# Side-chain recognition between a minibinder and an Alteromonas tRNA methyltransferase

The target, tRNA1(Val) (adenine(37)-N6)-methyltransferase from Alteromonas: MFRCKQFNVAQDKCAMKVNTDSLILGSWVAPNNAQSLLDIGTGTGILALMLAQETVESAKILALEVDKNAAEQARDNVRVSKWPNKITVLHQALDEYEPEVRFDIIVSNPPYFEHVNKSTNAYHTQTKSRTVARQTRLLTPLALFQFSASHLKNGGSLYCLYPFQRVEEIKQAAFSCGFSLAEQLTVKHNNESDPYLCAFRFQAHSGDDTSKVQGQEQTLTSRMQAEQELSIRELEGTYTPDFKALCQAFYLNF

The starting design, a helical minibinder of 65 residues: NDEEMEEEMERLLDYLESDEPLDEDDFEEIEERLEEFYNDINDRHRELYYKIYMLFYRRYEAYLE

Structure prediction before any mutation:
Amino acid sequence: MFRCKQFNVAQDKCAMKVNTDSLILGSWVAPNNAQSLLDIGTGTGILALMLAQETVESAKILALEVDKNAAEQARDNVRVSKWPNKITVLHQALDEYEPEVRFDIIVSNPPYFEHVNKSTNAYHTQTKSRTVARQTRLLTPLALFQFSASHLKNGGSLYCLYPFQRVEEIKQAAFSCGFSLAEQLTVKHNNESDPYLCAFRFQAHSGDDTSKVQGQEQTLTSRMQAEQELSIRELEGTYTPDFKALCQAFYLNF
Amino acid sequence: NDEEMEEEMERLLDYLESDEPLDEDDFEEIEERLEEFYNDINDRHRELYYKIYMLFYRRYEAYLE
């Protein structure tokens, strides 16, 4: 059981457990007055629940999950939460999903593994390995950005999380799909550690906005506001004030 | 415990940095172990985890070529 201040998340049926990565991404999302939100690869439902807590009462959240057992667990987590009617969990693959609405916000913490199982030995571990491989193949950076570009409202935002070593690859994929980078959060364990994780907010554009953005360079002030760093812990091992402030609405131990 | 897990992760990193040839079964086994680490490590191990993950990914891509 993963415990938050206002909800709990059962995760015994999910291959990928909740960790600080999901807390960072979900806490970092600025929902504003978003009315329609999509969580791609919801797993336990943790990001959808975080969005439900922080969005206006009228907001509706769709949570997509390809694994049947994970989708059922996410539904159960939603059902016992404070927001059972605000979140709808869909057991569906991204490449089969055709929404009838565009979204204000799309979030995704995609799995990092790309595994293609070609041997019969996979049948003995196939539920976990196949789920991760299918989800990774369906949630490549390009697939995520292409879907998001087609289904975000004008000026809508895609929030996603990737290993720091992939930052340049991820930016190029997003730019090739017509996104601009609005904000970036670089994550370190502490002040002396190398960065290991990066959260992004990419913004969709209309044709008119695209021409205006192309003709402008970010100012020094805008660039400084768009690039943030987060250290989780002090050198002596306690949580930093920045991490506490970021996660305070969710993490039970603050 | 955390020290035992960190030692195992360091041994896996050393193994992936070596020239030892890996076949498909080795990559599958390592991937399953990485999934277990992902679920069991805390935030202090995340940097080491992602270092191992990226090396595994590079070795696997090279194997597929």

Much of the target site consists of loops, including Ala15 to Asn19, Tyr112 to Glu114, and those bearing His189, Asp194 and Arg233. Strands supply Pro163, Tyr196 and Leu197, while helices add Asp21, Arg130, Arg134 and Glu169.

All structures and binding outcomes here are computed predictions, not measurements. Each round mutates the baseline, meaning the best design so far, and is compared with it.

## Round 1: N39E/Y50W

N39E/Y50W is predicted to be roughly neutral for binding, and the starting design remains the baseline. Neither design can be placed reliably on the target, so contacts cannot explain the result, and the two mutations might offset each other.

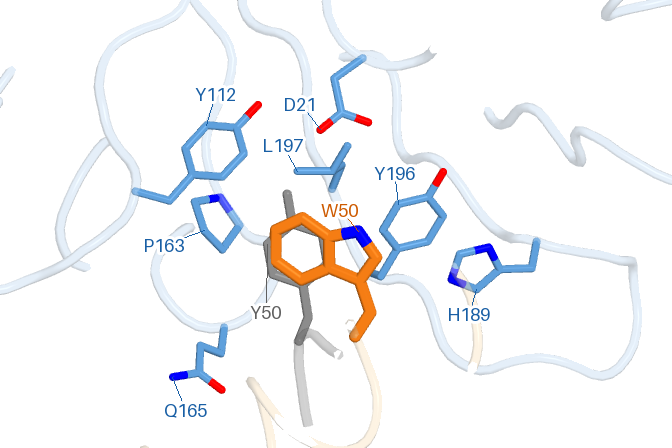
Y50W, with the old side chain in gray, the new one in orange, and target residues Asp21, Tyr112, Pro163, Gln165, His189, Tyr196 and Leu197 in blue. Throughout, dashed lines are the polar contacts of just the one model drawn; the text goes by what most predictions agree on, which may be fewer bonds.

## Round 2: Y50A

Y50A is expected to lower affinity and is set aside. The binding geometry is still uncertain, but the cost of trimming a ring to a methyl group suggests that this helix 3 position needs bulk.

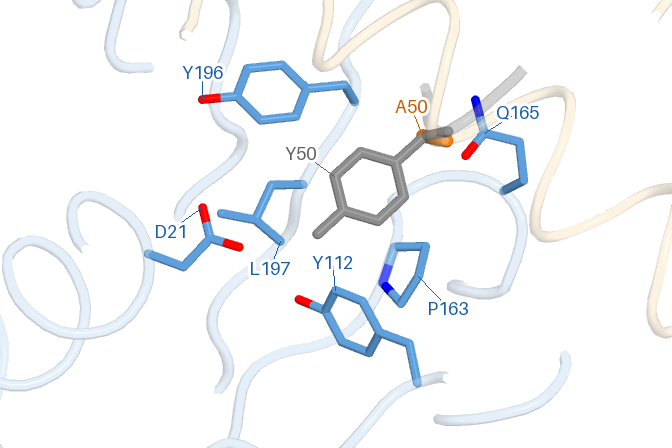
Y50A among target residues Asp21, Tyr112, Pro163, Gln165, Tyr196 and Leu197.

## Round 3: Y49F

With Y49F, predicted affinity increases greatly. The binder now adopts a well-defined pose, with Phe49 in helix 3 against target Phe113. Removing the hydroxyl may spare the cost of burying a polar group beside that ring. Y49F enters the baseline.

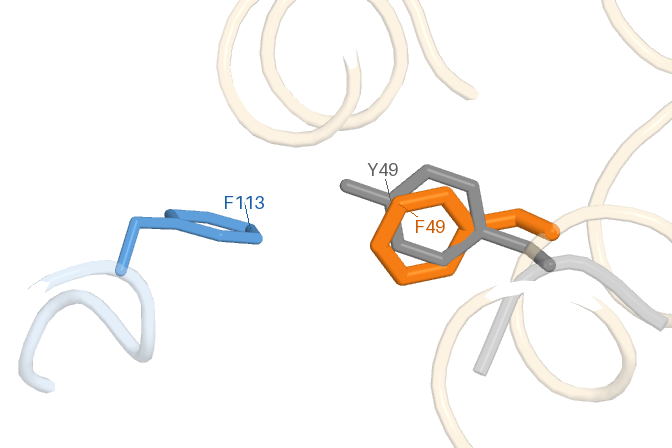
Y49F beside target Phe113.

## Round 4: I41E

Under I41E, the modelled interaction is favoured, and the mutation is kept. Ile41, in a binder loop, rests on target Asn19, whereas Glu41 has no lasting partner. The benefit may be indirect: binder Tyr38 gains packing and a backbone hydrogen bond with target Asn19, and binder Asn39 bonds to the backbone of target Ala15. These gains apparently outweigh losses at target Asp21, His115 and Val116.

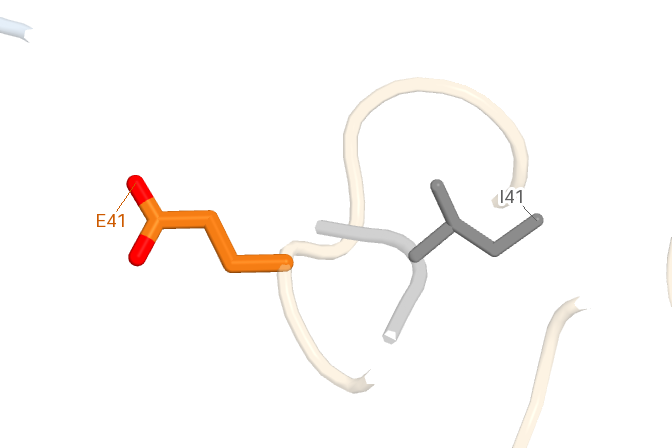
I41E, with the old binder laid onto the new pose and no target residue near enough to draw.

## Round 5: M54D

The modelled interface after M54D is less stable, so Met54 stays. From helix 3, methionine lies across target Pro163, Gln165 and Arg166, while aspartate reaches only Gln165. A short, charged side chain probably cannot replace this nonpolar packing, even with new hydrogen bonds from binder Glu47.

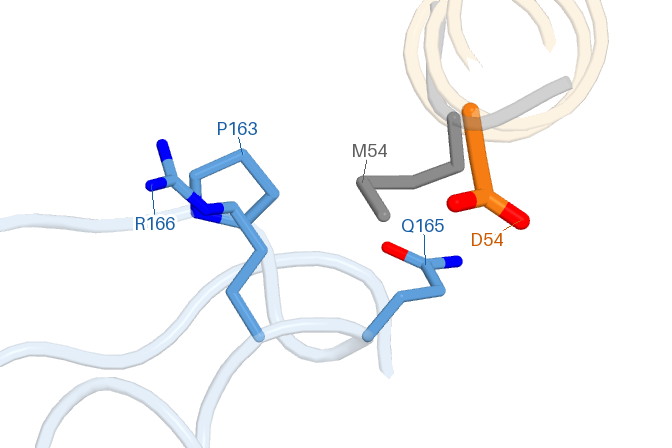
M54D with target Pro163, Gln165 and Arg166.

## Round 6: E31G/E47Q

Should E31G/E47Q be adopted, the target is predicted to be held more weakly. Glu31 in binder helix 2 contacts target Phe113 and Val116 and hydrogen-bonds to the His115 backbone; glycine only grazes Val116 and generally destabilizes helices. In helix 3, Gln47 relieves a like-charge approach to target Asp194 but trades target Tyr196 for His189. The two effects cannot be separated, and neither mutation is kept.

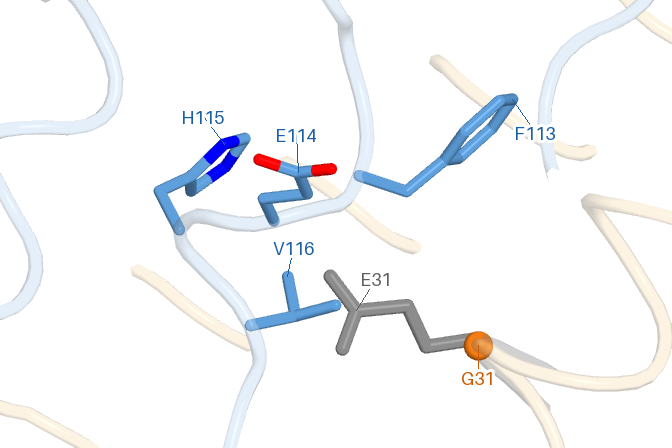
E31G with target Phe113, Glu114, His115 and Val116.

## Round 7: L34F

L34F is predicted to be strongly detrimental to binding and is dropped. Both side chains meet target Phe113 from helix 2, but with phenylalanine, binder Glu35 leaves that ring, Tyr50 loses its hydrogen bond to target Tyr112, and Met54 leaves target Pro163. The extra bulk may push these residues out of place.

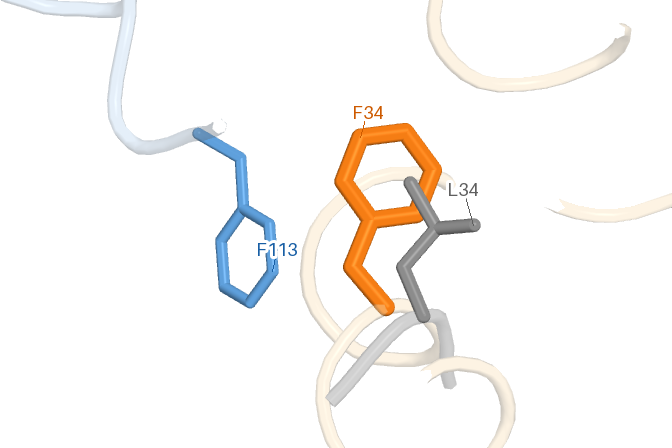
L34F beside target Phe113.

## Round 8: Y38Q

Y38Q is expected to lower affinity sharply, so the baseline stands. Tyr38 in helix 2 spans target Met16, Asn19, Tyr112 and Phe113, while glutamine retains only Met16 and Tyr112. A broad aromatic ring seems better suited to bridging these two target loops than a narrow, flexible amide.

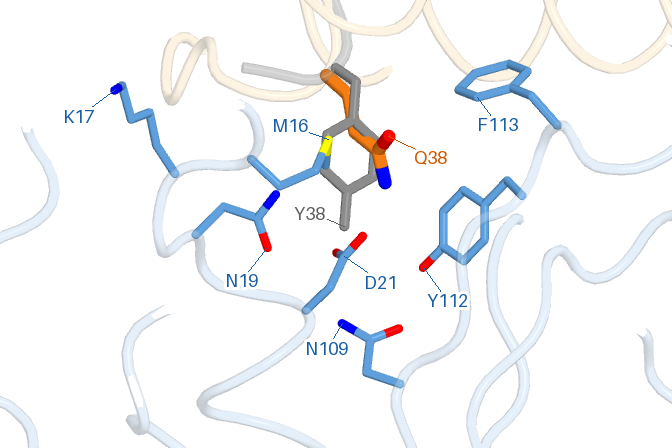
Y38Q among target residues including Met16, Asn19, Tyr112 and Phe113.

## Round 9: R58K

In the event of R58K, computed affinity decreases, and arginine is retained. Arg58 in helix 3 only brushes target Arg166 and Glu169, and lysine makes no persistent contact. Arginine's longer reach toward Glu169 may matter, but such faint contacts explain little.

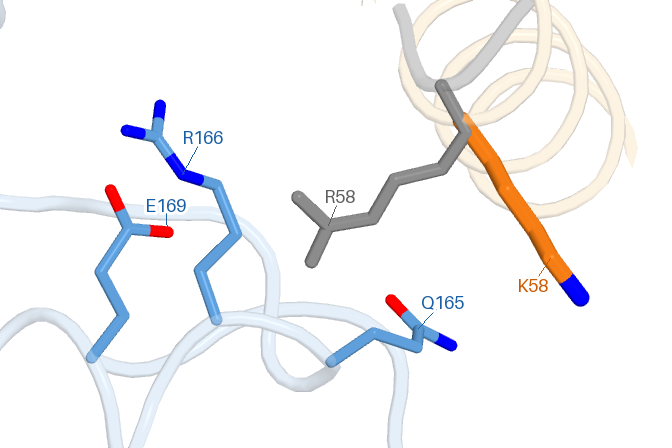
R58K with target Gln165, Arg166 and Glu169.

## Round 10: E28K

Under E28K, the predicted interaction is heavily disfavoured, so Glu28 stays. This helix 2 glutamate lies against target Val116 and Lys118, whereas lysine keeps only Val116. Charge reversal near Lys118 plausibly turns attraction into repulsion. Farther away, binder Arg44 and Arg46 lose their contacts with target His189 and Tyr196.

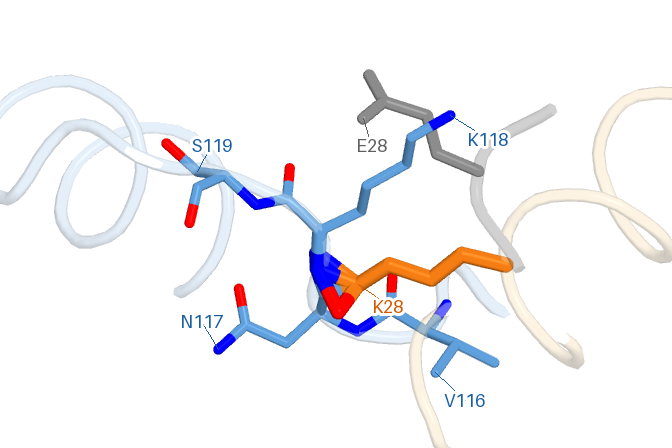
E28K with target Val116, Asn117, Lys118 and Ser119.

## Round 11: E28Y/Y50E

The interface after E28Y/Y50E is modelled as far less stable, and the pair is discarded. Binder Tyr50 nestles among target Asp21, Tyr112, Pro163, Tyr196 and Leu197, hydrogen-bonding to the first two. Glu50 keeps just the Tyr112 bond and the Tyr196 contact, and its charge probably suits this largely nonpolar pocket beside an aspartate poorly. However, binder residue 28 also moves from target Val116 and Lys118 to Asn117, and the pose shifts, so neither mutation can take sole blame.

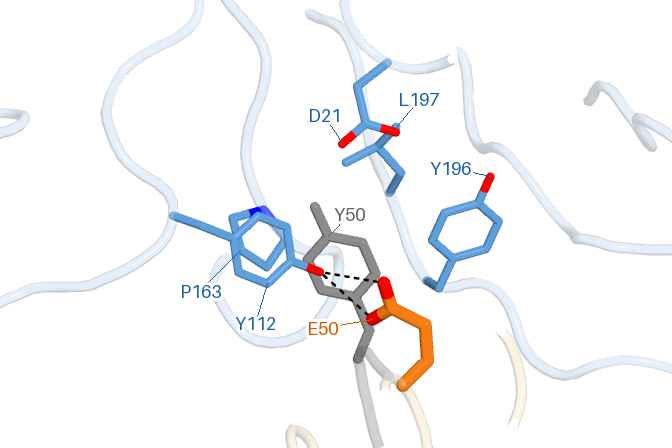
Y50E among target Asp21, Tyr112, Pro163, Tyr196 and Leu197.

## Round 12: N39I

Should N39I be adopted, the target is expected to be held much more weakly. Asn39 in helix 2 hydrogen-bonds to the backbone of target Ala15 and Lys17. Isoleucine touches Met16 and Lys17 in that loop, but its side chain cannot form those bonds, which likely accounts for the loss. The baseline is unchanged.

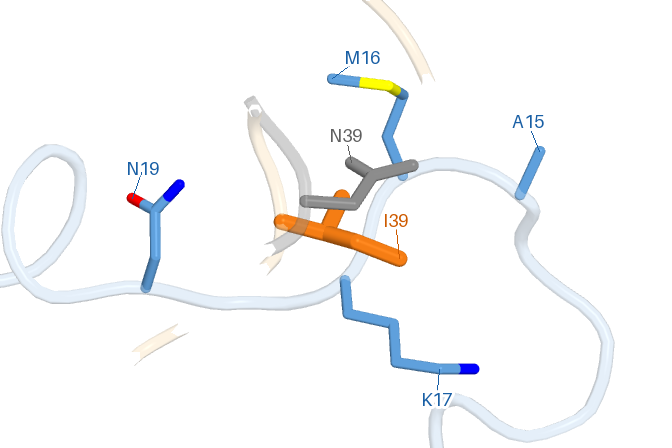
N39I with target Ala15, Met16, Lys17 and Asn19.

## Round 13: N39Y

Relative to the baseline, N39Y is predicted to be detrimental to binding, though less severely than N39I, and is not kept. Tyrosine likewise leans on target Met16 and Lys17 and forfeits both backbone bonds. The loop appears to favour a short polar group over added surface.

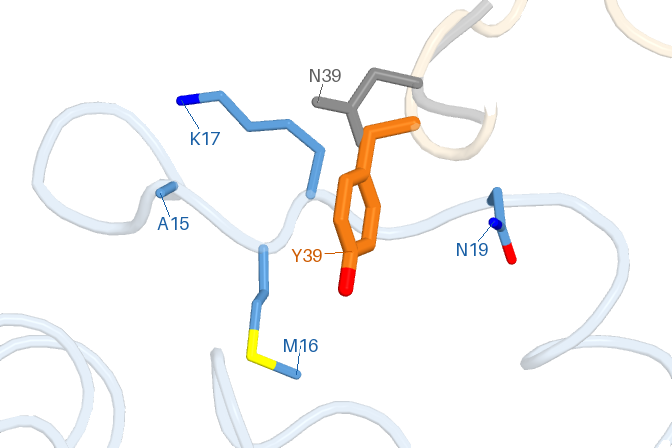
N39Y with target Ala15, Met16, Lys17 and Asn19.

## Round 14: E35V/F56W

E35V/F56W is expected to raise affinity greatly, and both mutations join the baseline. In helix 2, Val35 preserves the glutamate's contact with target Phe113 and adds Met16. In helix 3, Phe56 scarcely reaches target Val116, whereas Trp56 settles against target Phe113. Binder Tyr53 also gains Phe113, and binder Phe49 gains target Tyr112. A fuller hydrophobic enclosure of these two rings is a plausible cause, although neither mutation is tested alone.

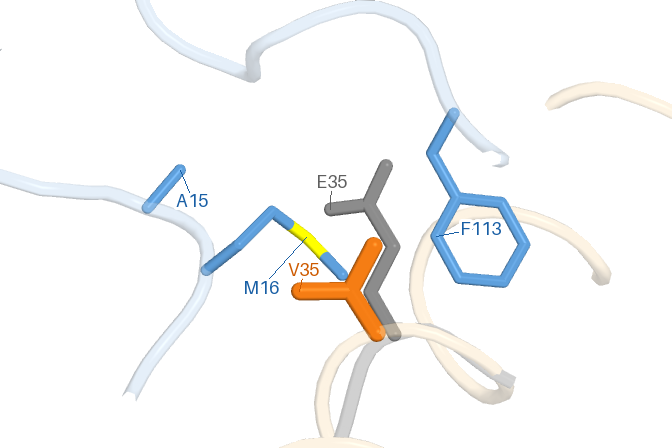
E35V with target Ala15, Met16 and Phe113.

## Round 15: D43W/R46Y

With D43W/R46Y, predicted affinity falls steeply, and the baseline holds. In helix 3, Asp43 forms a salt bridge with target Arg233, while Arg46 forms one with target Asp21 and lies on Tyr196. Trp43 instead packs against target Arg233 and Gly237, and Tyr46 against target His189. Aromatic contact apparently fails to repay two lost ion pairs, though each mutation's share is unknown.

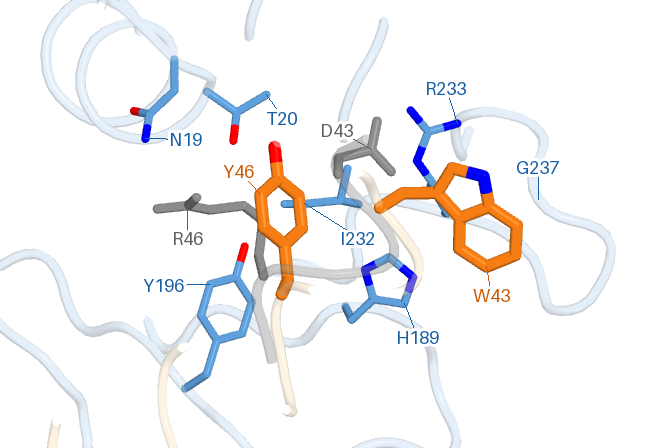
D43W/R46Y with target Asn19, Thr20, His189, Tyr196, Ile232, Arg233 and Gly237.

## The best-ranked design

The best design carries E35V/I41E/Y49F/F56W and is predicted to bind far better than the start, with a confidently modelled interface.

Its sequence: NDEEMEEEMERLLDYLESDEPLDEDDFEEIEERLVEFYNDENDRHRELFYKIYMLWYRRYEAYLE

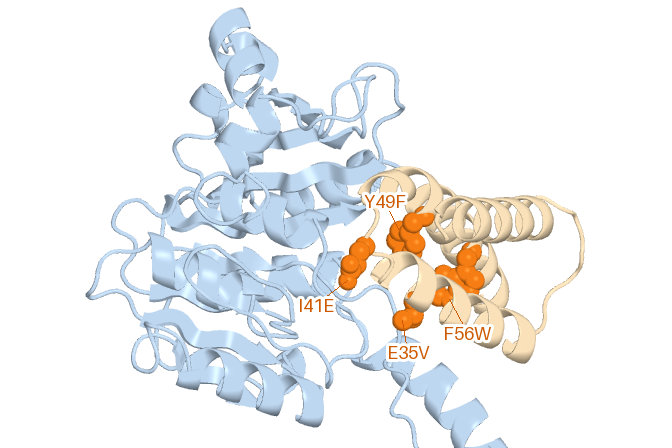
The whole final complex, with the target in pale blue, the binder in pale orange, and side chains that differ from the start as orange spheres.

## What this target wants from a binder

The predictions favour a hydrophobic cradle around target Phe113 and the neighbouring Tyr112, built from binder Leu34, Val35, Tyr38, Phe49, Tyr53 and Trp56. Fit matters within it: leucine is preferred to phenylalanine at 34, tyrosine to glutamine at 38, and phenylalanine to tyrosine at 49. Alongside, the models favour an aromatic ring at 50, where tyrosine bonds to target Asp21 and Tyr112, and a long nonpolar side chain at 54 to cover target Pro163.

Around this core, the preferred chemistry is polar. Binder Asn39 engages the target backbone, and loop position 41 does better with glutamate than isoleucine despite making no steady contact. In the final model, binder Glu28, Glu31, Asp43, Arg46 and Arg58 form salt bridges with target Arg130, Arg134, Arg233, Asp21 and Glu169, respectively.

The predictions argue against shrinking the core side chains at 38, 50 and 54, placing a positive charge at 28, and exchanging well-matched polar groups for bulk at 39, or at 43 and 46 together.